Client: The target is a bacterial toxin, with this sequence: MKPFHWNPTKNQQLITQRGLSFDEIVQAIAQGQLLDVIEHPNTEQYSHQKIFIVKIKDYVYLVPFVENESEIFLKTIIPSRKMKKKYLGG

The starting nanobody, numbered sequentially along its chain, is: QVQLQESGGGLVQAGGSLRLSCAASGSDIGNSNVGWYRQAPGKEREFVAAIFGGVITNYADSVKGRFTISRDNAKNTVYLQMNSLKPEDTAVYYCAVRRRFSNSNEYWGQGTQVTVSS

Structure prediction before any mutation:
Amino acid sequence: MKPFHWNPTKNQQLITQRGLSFDEIVQAIAQGQLLDVIEHPNTEQYSHQKIFIVKIKDYVYLVPFVENESEIFLKTIIPSRKMKKKYLGG
Amino acid sequence: QVQLQESGGGLVQAGGSLRLSCAASGSDIGNSNVGWYRQAPGKEREFVAAIFGGVITNYADSVKGRFTISRDNAKNTVYLQMNSLKPEDTAVYYCAVRRRFSNSNEYWGQGTQVTVSS
Repeated sequence: MKPFHWNPTKNQQLITQRGLSFDEIVQAIAQGQLLDVIEHPNTEQYSHQKIFIVKIKDYVYLVPFVENESEIFLKTIIPSRKMKKKYLGG
Repeated sequence: QVQLQESGGGLVQAGGSLRLSCAASGSDIGNSNVGWYRQAPGKEREFVAAIFGGVITNYADSVKGRFTISRDNAKNTVYLQMNSLKPEDTAVYYCAVRRRFSNSNEYWGQGTQVTVSS
């Protein structure tokens, strides 16, 4: 997989506000906790974005990203009850 | 329903190479998420590699740079090219296909034995 990058200020905001970092996302992906890769549902506004569906412990997170020829840029981390039900059980 | 058949396992010397195949029947897996997992005796099954949507690949750190997952949609088959094999790679290798979106519709193959001698 291409190298991962992100905005360091956004990463700090996620740590402070949600207790979760892009580093933890990358570790989860490396450990096989990437459940799916989907297109962004709002293709009119976010046509170049895809979303990693990532499991961390017993919860599911959406990680929107953009990709070019050399790198993957992570945008944010969104916890999702809906996707937890869809991917882990319900 | 999907049926999966792994092949390509066997005995190989350390430093050698093998290519595993996961051939699917009963349904087209071209848009499915396909993963390779392995289990050594007395250990938990562990992640090896996955291909998502035909373009995104993911590797366990222990195999990164040595193993390559690929897909041939014309043959409805996913491959695992394993280079620079080590005795620690000895395991039964399984492929698994996940249908997307709802609760997991996971389909597993029967596995193929890979044995790496020193």

Consultant: Every structure and every shift in binding here is predicted, not measured.

Client: The first trial changes binder Asn58 to Gln in CDR2. Would it bind better or worse?

Consultant: The starting design has no reliable placement, so Asn58's contacts are unknown. Worse, by prediction. The variant cannot be placed either, leaving the reason open.

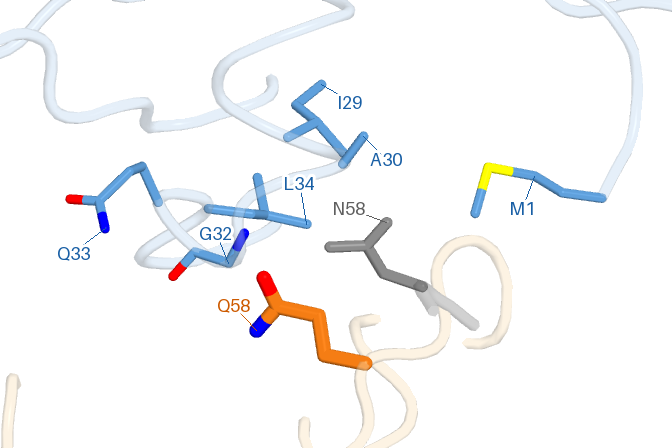
Asn58 to Gln near target Met1, Ile29 and Leu34, with the old side chain gray, the new orange and target residues blue. Each close-up shows one of several predicted models, with close polar atoms joined by dashes; some don't hold up in repeat predictions, and the text doesn't count them.

Client: Is binder Phe52 to Leu, also in CDR2 with unknown contacts, beneficial, detrimental or neutral?

Consultant: Detrimental, as modelled. Losing an aromatic ring may matter, but there is no dependable structure to show how.

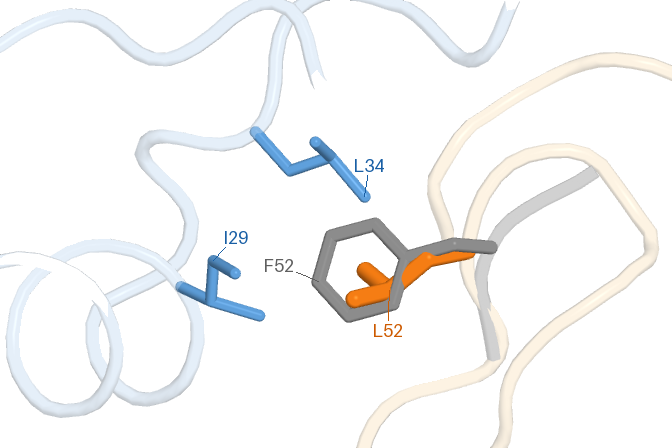
Phe52 to Leu near target Ile29 and Leu34, with the old binder overlaid on the new pose.

Client: Take binder Gly30 to Ser in CDR1, with Ser102 to Arg and Asn103 to Gly in CDR3, none with known partners. Does that raise, lower or preserve binding?

Consultant: It lowers predicted binding. Placement remains uncertain, and no single change can be blamed.

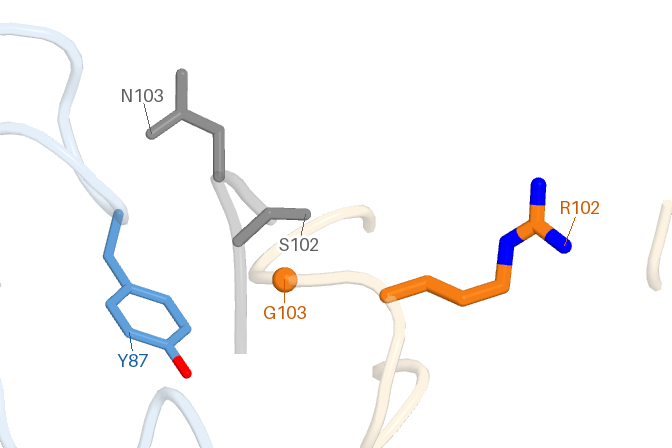
Asn103 to Gly and Ser102 to Arg near target Tyr87, with the old binder overlaid on the new pose.

Client: Would binding be better or worse after binder Arg100 to Asn, another CDR3 position with unknown contacts?

Consultant: Worse, apparently, though the prediction offers no trustworthy contacts to explain it. The starting design remains the reference for comparison.

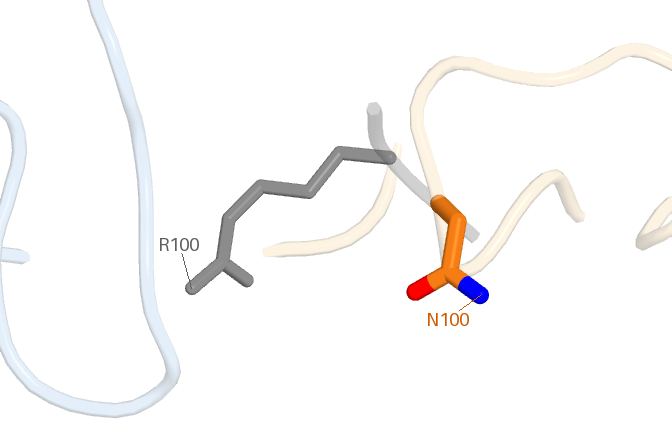
Arg100 to Asn, with the old binder overlaid on the new pose and no target residue close enough to draw.

Client: Which label fits binder Ile56 to Met in CDR2, where the old contacts are also unresolved?

Consultant: Beneficial, by prediction, and this becomes the reference. The binder now has a credible placement, with Met56 against target Met1, Val37 and Phe65. A flexible, nonpolar side chain plausibly suits that hydrophobic patch.

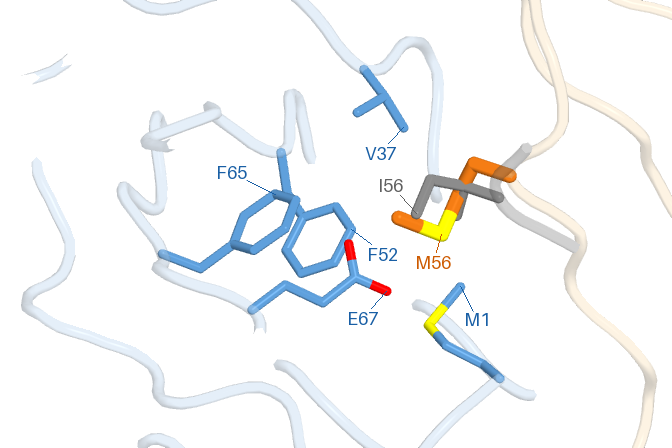
Ile56 to Met beside target Met1, Val37, Phe52 and Phe65.

Client: On that same patch, does binder Met56 to His raise, lower or preserve binding?

Consultant: It lowers predicted binding sharply, and the placement becomes unreliable. Histidine's rigid, polar ring probably matches those greasy neighbours poorly. Met56 stays.

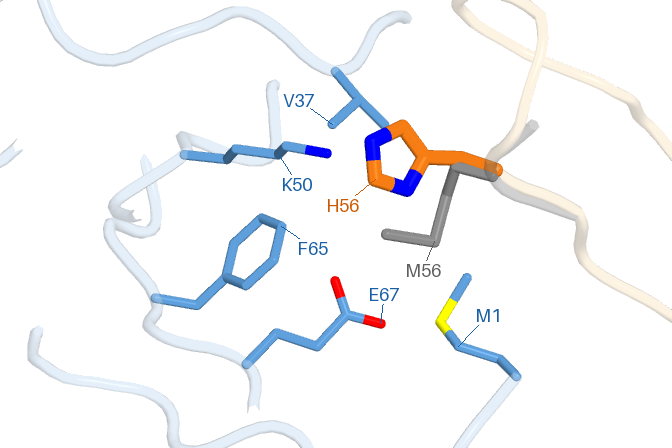
Met56 to His, overlaid on the earlier pose near target Met1, Val37 and Phe65.

Client: Binder Gly53 in CDR2 makes no consistent contact. Better or worse after Gly53 to Ile?

Consultant: Better, as computed, so it is carried forward. Ile53 only grazes target Val37, while binder Arg100 now rests against target Asp36. The benefit may be indirect, with a less flexible CDR2 helping position the neighbouring loops.

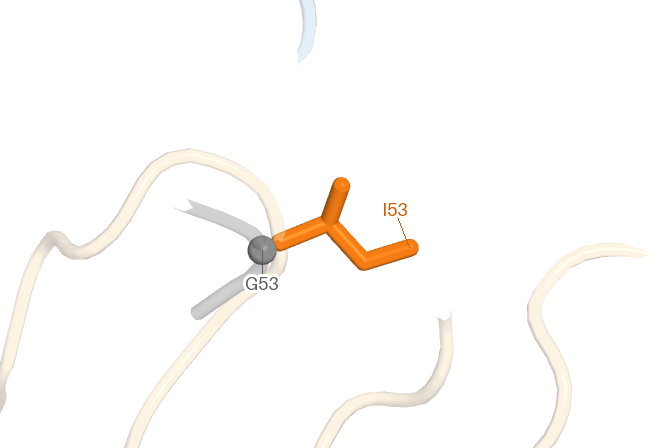
Gly53 to Ile, with no target residue close enough to draw.

Client: Binder Phe52 now lies against target Leu34, Asp36 and Val37. How would you label Phe52 to Leu here?

Consultant: Strongly detrimental in the prediction, with no dependable placement left. Leucine is hydrophobic too, so the ring's broad, flat shape is probably what this stretch needs. Phe52 stays.

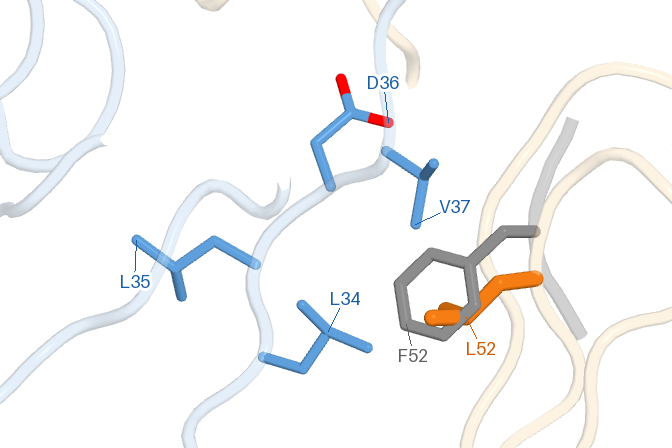
Phe52 to Leu beside target Leu34, Leu35, Asp36 and Val37.

Client: Next come binder Val55 to Gly, Asn58 to Val and Phe101 to Gly. Val55 has no steady partner, Asn58 touches target Met1 and Ile29 and hydrogen bonds to the latter's backbone, and Phe101 in CDR3 leans on target Lys86. What happens to binding?

Consultant: It is predicted to rise, making this the reference. Val58 keeps both neighbours without the hydrogen bond, Gly55 stays unengaged, and Gly101 just brushes Lys86. Binder framework Phe47 gains contact with target Ala30. Valine may suit its nonpolar surroundings, but the three changes share the result.

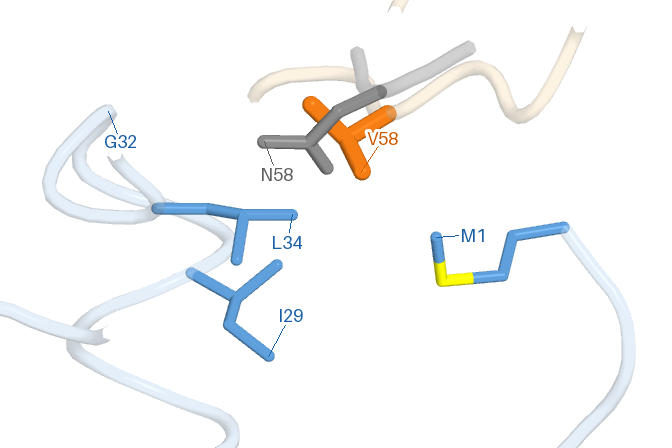
Asn58 to Val beside target Met1, Ile29, Gly32 and Leu34.

Client: Consider binder Asn33 to Glu, Arg98 to His and Asn103 to Asp. Asn33 in CDR1 hydrogen bonds to target Asp36 and the Leu35 backbone, while in CDR3, Arg98 grazes target Leu35 and Asn103 grazes target Lys86. Better or worse?

Consultant: Far worse, by prediction, so none is kept. The variant cannot be placed reliably. Adding negative charge and removing hydrogen bond donors near acidic Asp36 is a plausible cause, though no change is isolated.

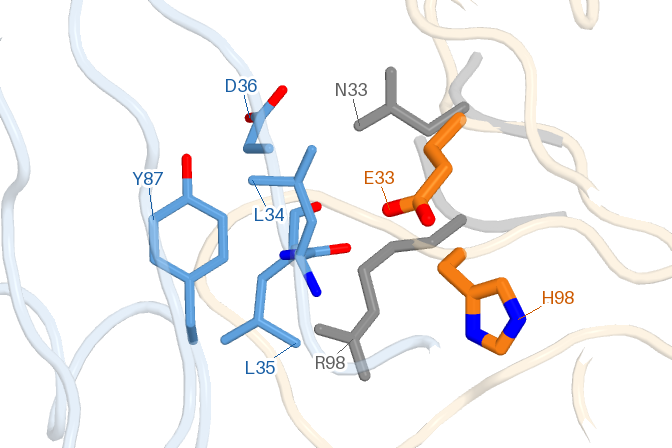
Asn33 to Glu and Arg98 to His, overlaid on the earlier pose near target Leu35 and Asp36.

Client: What label goes to binder Asn103 to Gly alone, starting from that light contact with target Lys86?

Consultant: Beneficial, as modelled, and it joins the reference. Gly103 forms a backbone-to-backbone hydrogen bond with target Tyr87, although binder Arg100 loses its packing and salt bridge with target Asp36. Glycine may let the loop bend into reach. Its earlier, unfavorable trial had a different background and two accompanying changes.

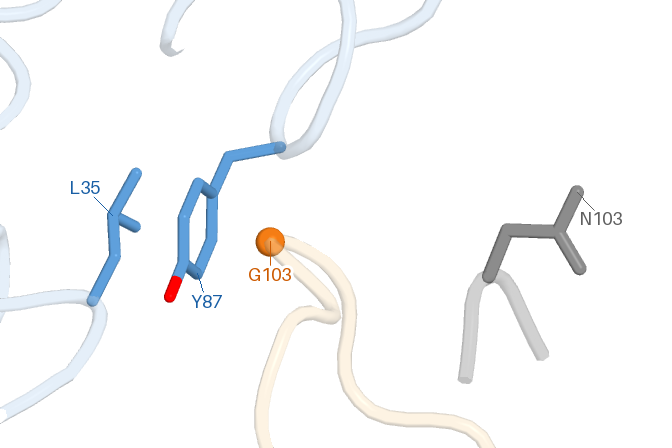
Asn103 to Gly near target Leu35 and Tyr87, with the old binder overlaid on the new pose.

Client: Binder Ser102 brushes target Leu35 and Tyr87. Does Ser102 to Arg raise, lower or preserve binding?

Consultant: It roughly preserves predicted binding, and the reference stands. Arg102 makes the same faint contacts. Binder Arg100 regains its packing and salt bridge with target Asp36, while binder Met56 loses target Ile72, shifts that may offset each other.

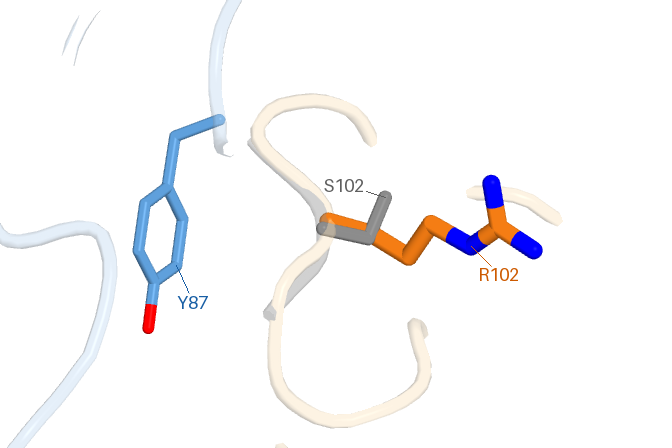
Ser102 to Arg beside target Tyr87.

Client: Now take binder Tyr59 to Leu, Arg98 to Glu and Gly103 to Arg. Tyr59 in CDR2 skims target Ala30, while Arg98 and Gly103 hydrogen bond to the target backbone at Leu35 and Tyr87 respectively. Better or worse?

Consultant: Far worse, as computed, with no credible placement, so the reference holds. Glutamate cannot donate arginine's hydrogen bond and may repel target Asp36, and losing glycine may strain the loop. Their effects cannot be separated from that of Leu59.

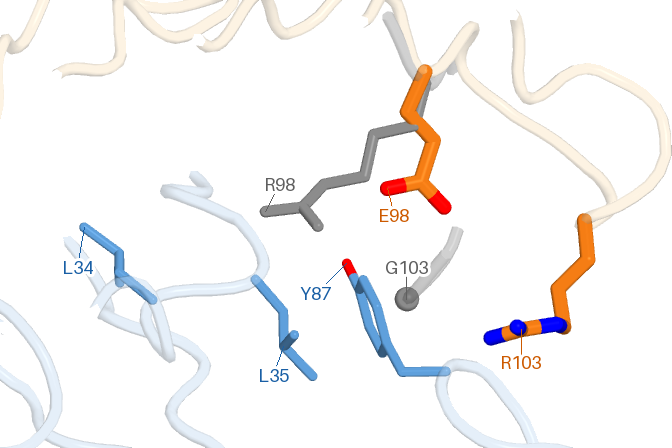
Gly103 to Arg and Arg98 to Glu, overlaid on the earlier pose near target Leu34, Leu35 and Tyr87.

Client: The backbone of binder Gly101 hydrogen bonds to target Asp36. Is Gly101 to Phe beneficial, detrimental or neutral?

Consultant: Neutral, by prediction, so Gly101 stays. Phe101 keeps the bond and adds packing against target Lys86 and Tyr87. Those extra contacts bring no evident gain, suggesting that the backbone matters more here.

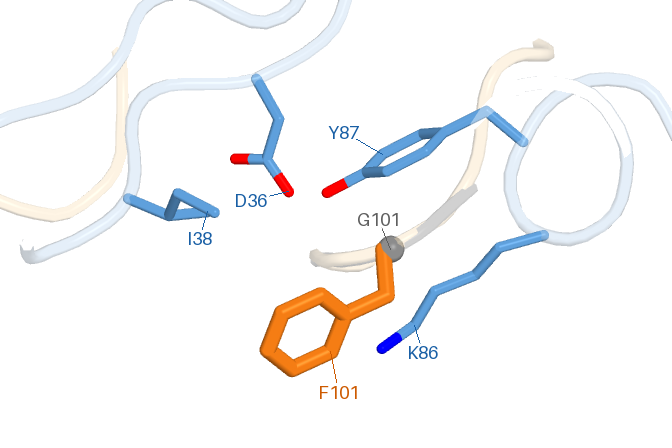
Gly101 to Phe beside target Asp36, Lys86 and Tyr87.

Client: What do binder Ser32 to Tyr, Met56 to Ile and Ser102 to Arg do to binding? Ser32 in CDR1 has no steady partner, Met56 sits against target Met1, Val37, Phe52, Phe65 and Ile72, and Ser102 grazes target Leu35 and Tyr87.

Consultant: They raise predicted binding, and all enter the reference. Tyr32 remains unengaged, Ile56 keeps only Val37 and Phe65, and Arg102 adds a light touch on target Asp36. Binder Val58 gains target Leu34, and binder framework Lys64 reaches target Met1. The binder may settle differently, but the contacts do not clearly explain the gain or single out a change.

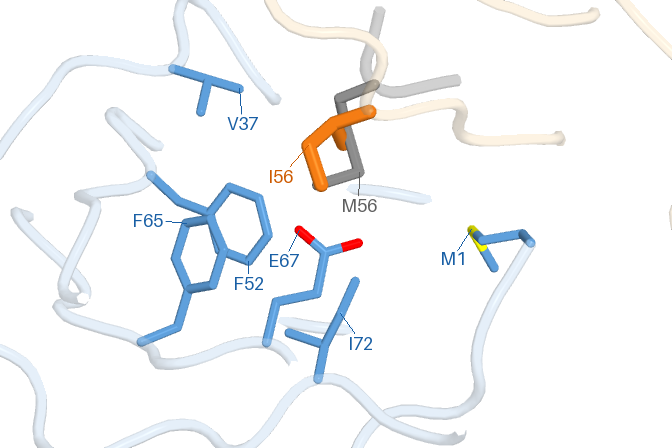
Met56 to Ile beside target Met1, Val37, Phe52, Phe65 and Ile72.

Client: Take binder Phe52 to Val, Arg100 to Leu and Gly101 to Met. Phe52 covers target Leu34, Asp36 and Val37, Arg100 brushes the latter two, and Gly101's backbone bonds to Asp36. Better or worse?

Consultant: Far worse, as modelled, and the placement turns uncertain, so none is kept. Losing the ring is a likely contributor, given the leucine trials at that position, though the other changes may also hurt.

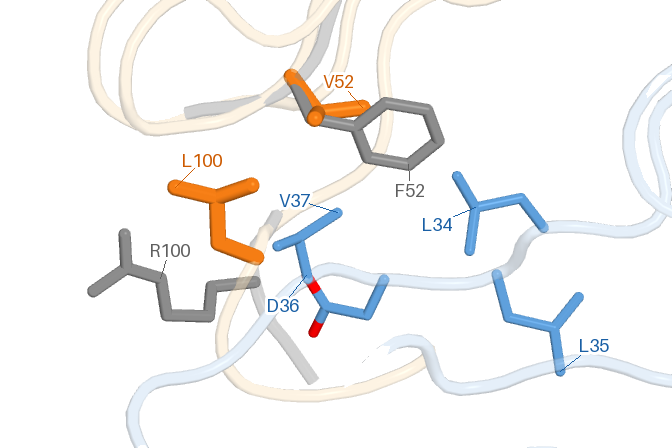
Phe52 to Val and Arg100 to Leu, overlaid on the earlier pose near target Leu34, Asp36 and Val37.

Client: Which design comes out best overall?

Consultant: The current reference, predicted to bind far better than the start, with a confidently modelled interface. It carries Tyr32, Ile53, Gly55, Val58, Gly101, Arg102 and Gly103, with position 56 back at isoleucine: QVQLQESGGGLVQAGGSLRLSCAASGSDIGNYNVGWYRQAPGKEREFVAAIFIGGITVYADSVKGRFTISRDNAKNTVYLQMNSLKPEDTAVYYCAVRRRGRGSNEYWGQGTQVTVSS

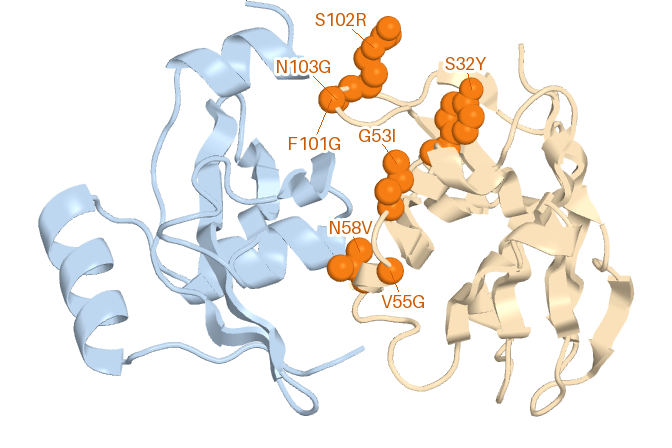
The final complex, with the target pale blue, the binder pale orange and side chains that differ from the start as orange spheres.

Client: What does this target want from a binder?

Consultant: The predictions favor a hydrophobic CDR2 face: aromatic Phe52 over target Leu34, Asp36 and Val37, isoleucine or methionine at 56 against target Val37 and Phe65, and compact Val58 against target Met1, Ile29 and Leu34. Around it, binder Phe47 covers target Ala30 through Gly32, while binder Tyr59 and Lys64 meet target Met1.

They also favor hydrogen bonds along the target's Leu34 to Asp36 stretch. Binder Asn33 and the Gly101 backbone engage Asp36, and binder Arg98 engages the backbone of Leu34 and Leu35. Binder Ile53 and Gly103 each help, perhaps through loop shape, while position 101 accepts glycine or phenylalanine and 102 serine or arginine.

The predictions argue against smaller aliphatic residues at binder position 52 and histidine at 56. Acidic residues at 33 or 98 also look risky, though that evidence comes only from combined changes.